Biochemist: The target is an unannotated protein from a freshwater metagenome, possibly just one domain of it, and the binder is a 73-residue minibinder.

Target sequence: MLLASDGQHEITSSEAESPNAPLGELGKYIYEPDNSLIRSRLMSDFAEPFGLQTISPDIAYLSSDEKISSPWVRGFEVIDNLVFDRKQLKAYVKKNNIGILEIKKRGSDISPEELRRELSPKGEGAATLVVTRVGDAHRVLVTQPIS

Starting binder: HLSPEEAARQRQERIDAKIIAVHLRDEAEANGFKGPPPTYEDKNFRGELVSPNVVVVTAKESGDTYRVTFPPQ

Predicted structure:
Amino acid sequence: MLLASDGQHEITSSEAESPNAPLGELGKYIYEPDNSLIRSRLMSDFAEPFGLQTISPDIAYLSSDEKISSPWVRGFEVIDNLVFDRKQLKAYVKKNNIGILEIKKRGSDISPEELRRELSPKGEGAATLVVTRVGDAHRVLVTQPIS
Amino acid sequence: HLSPEEAARQRQERIDAKIIAVHLRDEAEANGFKGPPPTYEDKNFRGELVSPNVVVVTAKESGDTYRVTFPPQ
């Protein structure tokens, strides 16, 4: 587009905080917001045009059935949604030959380093586990980065 | 006066400009405001911290500038 307005605008950072994104269901994708977006307090305004929803009232993760691209989020495709249970997680990791394992958390008191050691990942498969709350439920989302 | 399309664009540019401004100020604050002021560049925006409380963001599509001021603590 070659139409330029060259307008000059003033913004004061003390403008009213927008509410959090609306609560919705976990979709095909989960998005981790950048700290700059979180600290901007523009979560609802950012989320609206993308159709993003939060998955728990107090947790910053956003979700949608649509792939979106923005410098302010990192996106992950949700492969599986597991109950948080250490024995079941270890079995899952072994069954799927997961050896390249990243563990992220939000809204959970687990130690990612301790959990990773406990899961004993071996194999050539890769996954990112997101340990979080979906609604009130303590879940482990098995994910892969959006390519 | 603005068309609905232009108003929507300005609203989105305003959102991105404020996020960029928070990003740049946080970066500068983490370095104690030492060295050259940080800058931001992507496909759609250019940003520069021009003083400890002020970021100027330019939207490349419109040419509009957004001067974001953070109140003193």

Where do they meet?

Structural biologist: The site includes a target strand, Gln8 to Thr12, which pairs with the binder's fourth strand. Beside it, the binder's first helix lies across target helical residues between Ser36 and Phe50 and reaches Trp72 in a target loop. Every structure and outcome here is a computed prediction, untested by experiment. Each round edits the parent sequence, meaning the best design so far.

Biochemist: I'm curious whether Asp64 to Glu holds the target more firmly than the parent sequence does.

Structural biologist: No, about as firmly, by prediction. On the fourth strand, Asp64 hydrogen bonds to the target's Ser5 and His9 and the backbone of Asp6 and Gly7. The longer Glu keeps only the His9 bond, still touching Gly7, and binder Ser62 loses its backbone bonds to the target. That network appears dispensable.

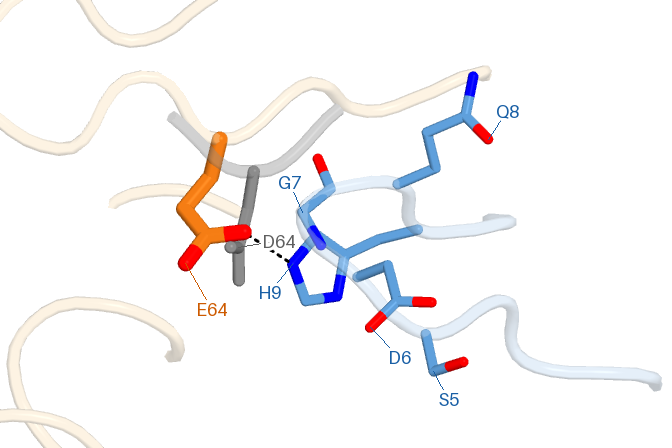
Asp64 to Glu near target Ser5 through His9, with the old side chain gray, the new one orange and target residues blue. In every panel, a dashed line is a polar contact in that particular model; the text counts only contacts that most of the models share.

Biochemist: Evaluate Glu61 to Arg: better binder, worse binder, or equivalent?

Structural biologist: Equivalent, as modelled. This loop Glu has no steady target contact, and Arg only grazes the target's Met1 and Leu3, so the charge reversal probably happens too far out to matter.

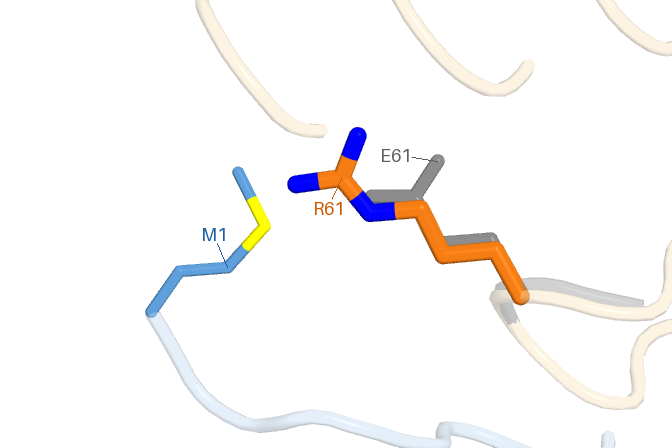
Glu61 to Arg, with target Met1.

Biochemist: Is binding preserved with Ile19 to Val?

Structural biologist: No, predicted binding is reduced. From the first helix, Ile19 nestles against the target's Ser36, Leu37 and Trp72. Val reaches the same residues but, being a carbon smaller, probably fills the space less well. Binder Val22 also loses touch with target Ser36.

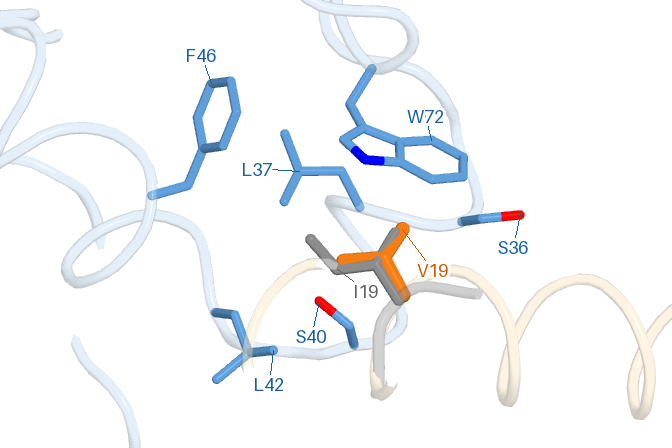
Ile19 to Val among target Ser36, Leu37 and Trp72.

Biochemist: Does Arg67 to Lys leave the target more firmly bound?

Structural biologist: No, the expected hold is about the same. Lys gives up Arg's contact with target Glu10 but retains the backbone hydrogen bonds to target His9 and Ile11. Strand pairing seems to count for more here than the side chain's reach.

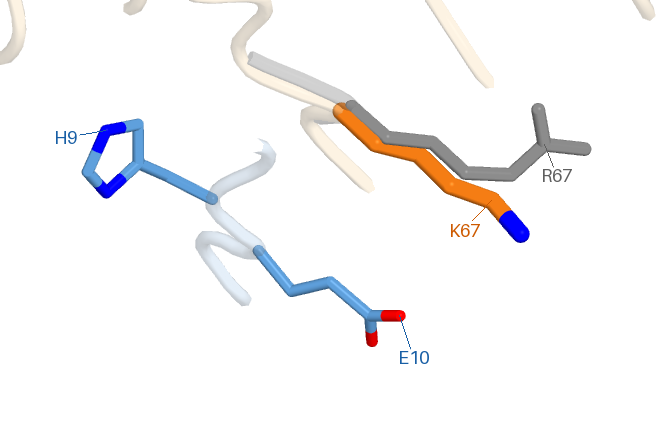
Arg67 to Lys beside target His9 and Glu10.

Biochemist: How does Ile19 to Gln rate: better, worse, or equivalent?

Structural biologist: A far worse binder, in the prediction. No reliable bound arrangement emerges, so there are no new contacts to read. My inference is that a polar amide is a poor partner for the target's Leu37 and Trp72.

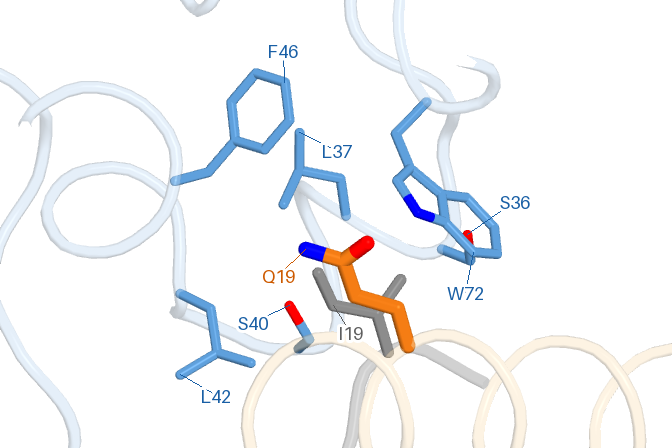
Ile19 to Gln, with target Ser36, Leu37 and Trp72.

Biochemist: Does binding hold up with Ile15 to Tyr?

Structural biologist: No, it's predicted to fall sharply. Ile15, on the first helix, rests against target Asp45. Tyr keeps that contact and adds target Leu42, while binder Arg14 and Lys18 gain hydrogen bonds to the target backbone. Those gains don't explain the loss, though the ring may be too bulky here.

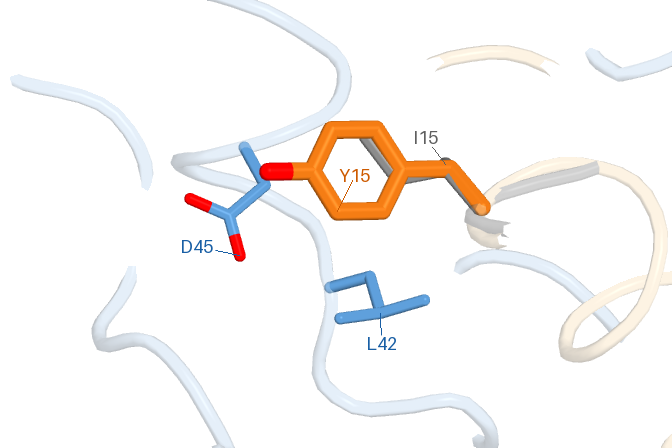
Ile15 to Tyr beside target Leu42 and Asp45.

Biochemist: I'd appreciate your view on whether Val22 to Met gives a firmer hold.

Structural biologist: No, the computed hold is comparable. Val22, also on the first helix, meets the target's Ser36, Arg39 and Ser40. Met drops Ser40, while contacts appear elsewhere, including binder Ile15 against target Phe46. A longer nonpolar side chain seems acceptable, without advantage.

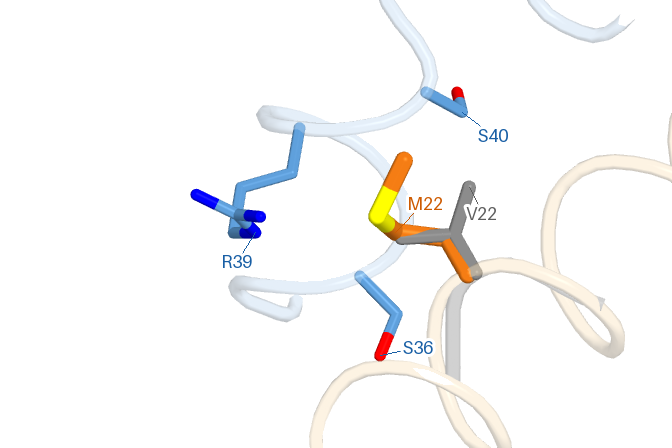
Val22 to Met, with target Ser36, Arg39 and Ser40.

Biochemist: Evaluate Ile19 to Asn: better, worse, or equivalent?

Structural biologist: Far worse, as predicted binding goes, and the binder has no dependable placement. Asn is near Ile in size but polar, so burying it against the target's Leu37 and Trp72 would probably cost it hydrogen bonds to water with little in return.

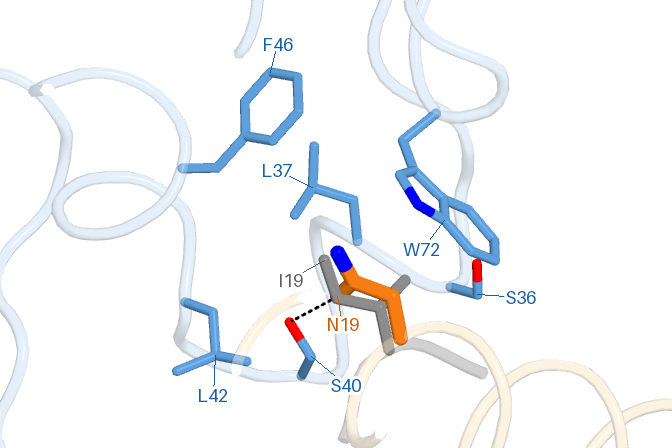
Ile19 to Asn among target Ser36, Leu37 and Trp72.

Biochemist: Is binding retained with Ile19 to Arg?

Structural biologist: No, modelled binding is greatly reduced, and the bound geometry is uncertain. Arg has a long aliphatic stem, but its charged tip presumably suits Ile's largely nonpolar niche poorly. The parent sequence is still the starting binder.

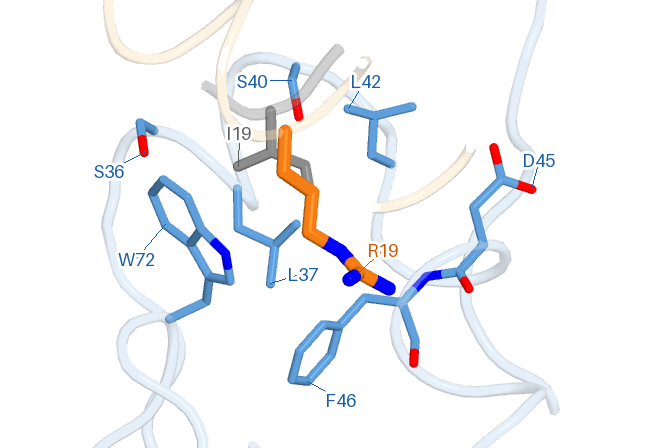
Ile19 to Arg, with target Leu37, Asp45 and Trp72.

Biochemist: I wonder whether Asp16 to Phe binds the target more firmly.

Structural biologist: Yes, more firmly, by prediction. Asp16, on the first helix, hydrogen bonds to target Trp72. Phe instead lies against both Trp72 and target Phe46, and burying aromatic rings together plausibly outweighs that bond. Binder His23 also settles against Trp72, and binder Gln10 and Arg14 pick up target His9. The edit joins the parent sequence.

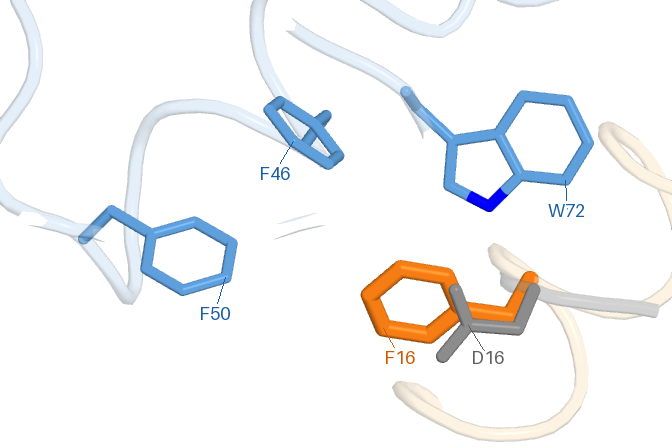
Asp16 to Phe, with target Phe46, Phe50 and Trp72.

Biochemist: Is Val22 to Asn better, worse, or equivalent?

Structural biologist: A worse binder, as modelled. Asn touches target Ser40 but lets go of Ser36 and Arg39, and binder Ile19 loses target Ser36 too. Since Met is tolerated, this position seems to prefer a nonpolar side chain.

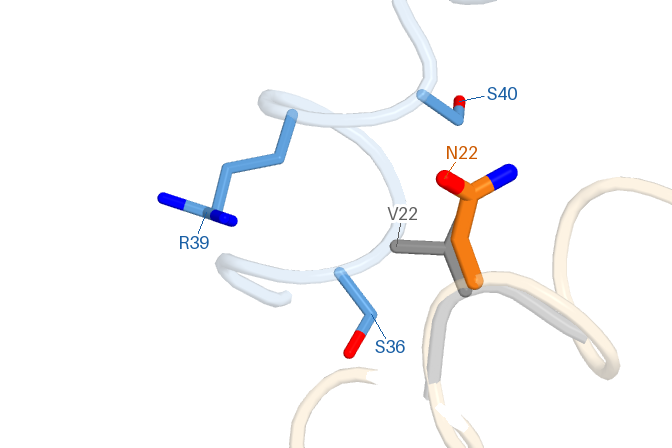
Val22 to Asn beside target Ser36, Arg39 and Ser40.

Biochemist: Is binding preserved with Lys18 to Gln?

Structural biologist: Preserved and improved, in the prediction. In the current first helix, Lys and Gln both sit against the target's Ile11 and Leu42, and the edit costs binder Gln10 and Arg14 their hold on target His9. The contacts don't account for the gain, though removing a charge beside nonpolar residues may help. Gln18 is carried forward with Phe16.

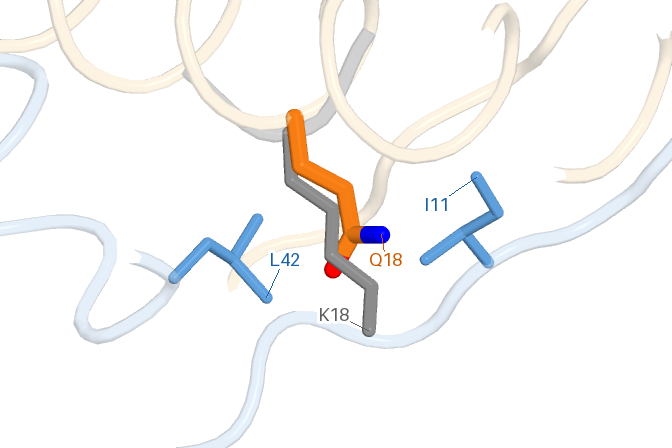
Lys18 to Gln, with target Ile11 and Leu42.

Biochemist: Would Asp64 to Gln grip more firmly than this parent sequence?

Structural biologist: No, the expected grip is similar. Like Glu, Gln keeps the hydrogen bond to target His9 and the contact with target Gly7 while shedding Asp's other hydrogen bonds. Binder Thr65 gains one to the Gly7 backbone. A negative charge looks unnecessary here.

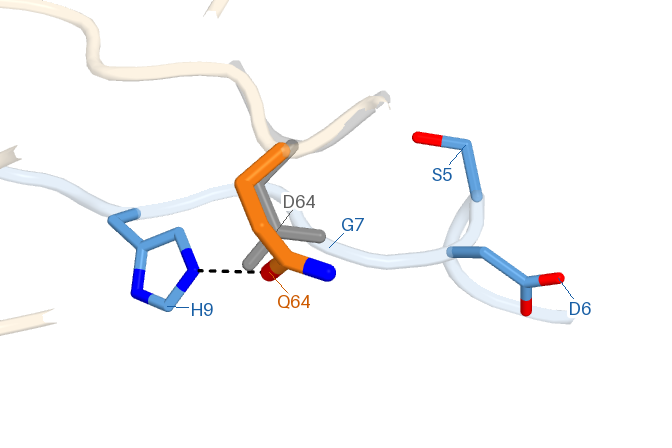
Asp64 to Gln near target Ser5, Asp6, Gly7 and His9.

Biochemist: Evaluate Gln10 to Asn: better, worse, or equivalent?

Structural biologist: Equivalent, as computed. Gln10, on the first helix, only brushes target His9, whereas Asn hydrogen bonds to it. Meanwhile binder Asp64 loses its bonds to the target's Ser5, Asp6 and Gly7. These changes may cancel, or may each matter little.

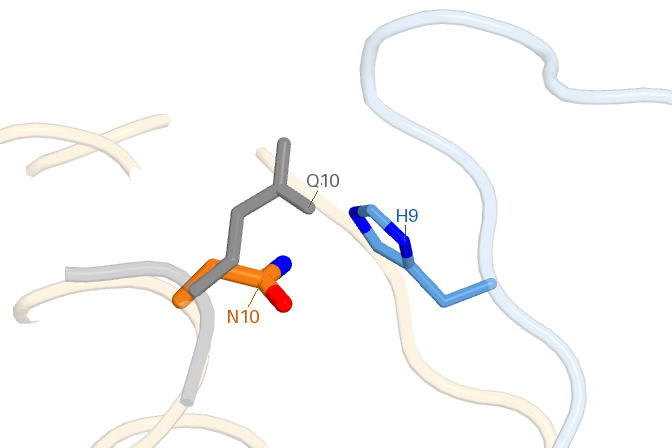
Gln10 to Asn beside target His9.

Biochemist: Is binding maintained with His23 to Gly?

Structural biologist: No, it's predicted to weaken. His23 hydrogen bonds to target Ser36 and leans on target Trp72, while Gly scarcely reaches Ser36. Losing those contacts is the likely cause, and glycine's flexibility may also loosen the first helix, where it sits.

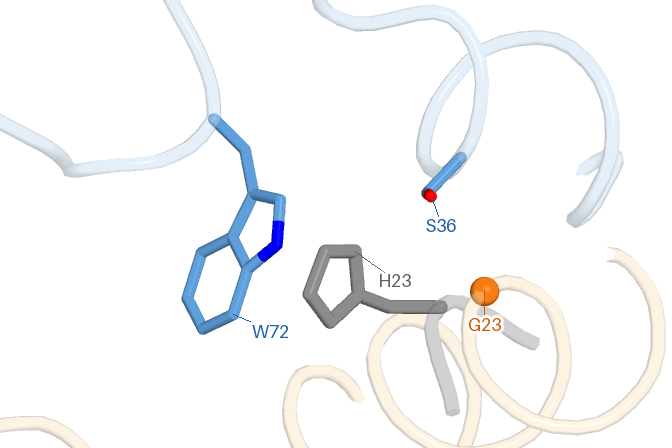
His23 to Gly, with target Ser36 and Trp72.

Biochemist: I'm curious whether Tyr66 to Leu tightens the hold.

Structural biologist: No, the modelled hold is much the same. From the fourth strand, Leu covers the target's His9 and Ile11 as Tyr does, so the ring seems optional. Binder Asp64 again loses its bonds to the target's Ser5, Asp6 and Gly7, without evident cost.

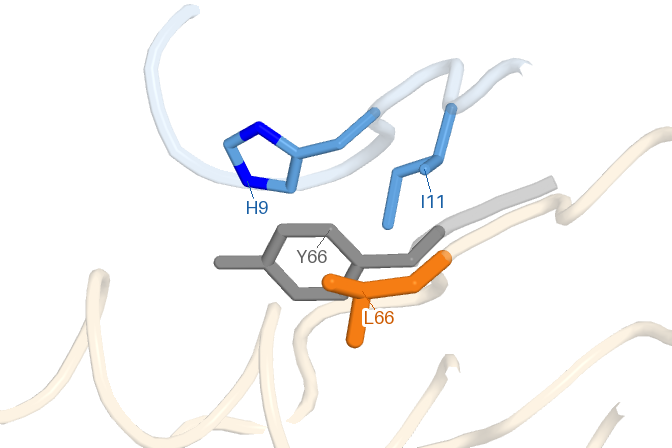
Tyr66 to Leu beside target His9 and Ile11.

Biochemist: And Phe70 to Leu: better, worse, or equivalent?

Structural biologist: A better binder, by prediction. In the loop after the fourth strand, Phe70 rests on target Ser13, which Leu hardly touches. Binder Gln18 now contacts and hydrogen bonds to Ser13, and binder Gln12 meets target Pro49. Against that, binder Asp64 loses its bonds to target Ser5 and Asp6, and binder Pro71 leaves target Thr12. The smaller side chain may let the helix seat better. Leu70 enters the parent sequence.

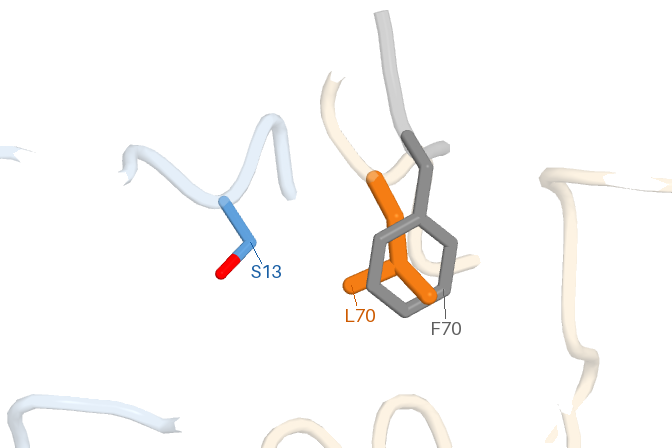
Phe70 to Leu, with target Ser13.

Biochemist: On this parent sequence, is binding preserved with Ile19 to Asn?

Structural biologist: No, predicted binding drops steeply, as in the earlier round, with no trustworthy complex. The accumulated edits apparently cannot make up for losing Ile against the target's Ser36, Leu37 and Trp72.

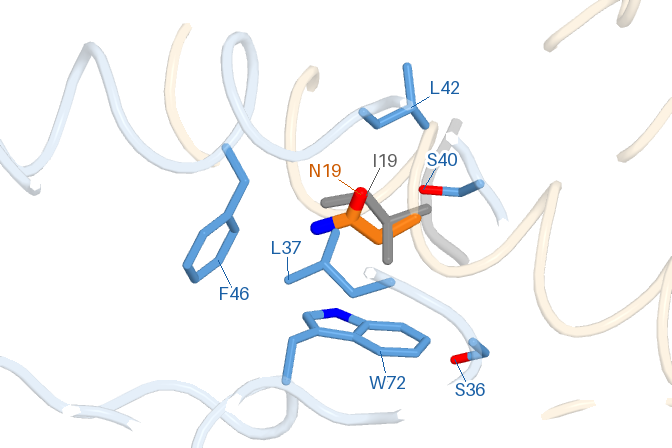
Ile19 to Asn near target Ser36, Leu37 and Trp72.

Biochemist: Which design comes out best overall?

Structural biologist: The one combining Asp16 to Phe, Lys18 to Gln and Phe70 to Leu. It is predicted to bind far better than the start, and its interface is modelled with confidence.

Its sequence: HLSPEEAARQRQERIFAQIIAVHLRDEAEANGFKGPPPTYEDKNFRGELVSPNVVVVTAKESGDTYRVTLPPQ

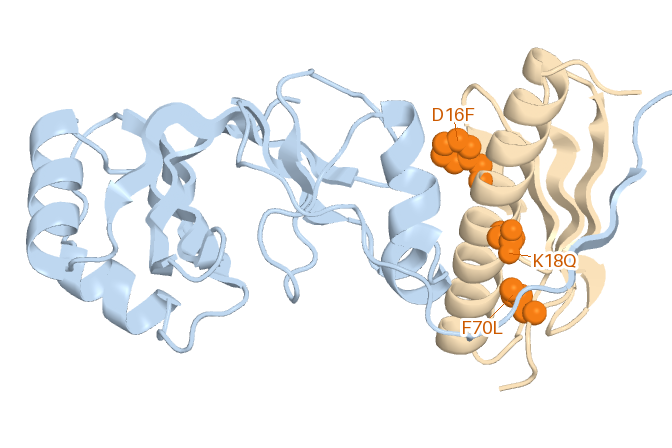
The whole final complex, with the target pale blue, the binder pale orange and side chains that differ from the start as orange spheres.

Biochemist: So what does this target want from a binder?

Structural biologist: The predictions favor a helix with well-fitted nonpolar side chains around the target's Leu37, Phe46 and Trp72. On the binder, that means Ile at 19, which beats every alternative tried, an aromatic Phe at 16, and Val or Met at 22. They also favor His at 23, bridging target Ser36 and Trp72, neutral Gln over Lys at 18, and Leu over Phe at 70. Binder Asp26 forms a salt bridge with target Arg39, though no edit tests its worth.

Alongside the helix, the favored designs pair the backbone of binder Thr65, Arg67 and Thr69 with the target's Gly7, His9, Ile11 and Ser13. Side chains on that binder strand look more forgiving: Asp, Glu or Gln serves at 64, Tyr or Leu at 66, and Arg or Lys at 67.

Above all, the predictions argue against a polar or charged residue at binder position 19 and a bulky Tyr at 15. They also disfavor trimming 19 to Val, putting polar Asn at 22, and removing the side chain at 23.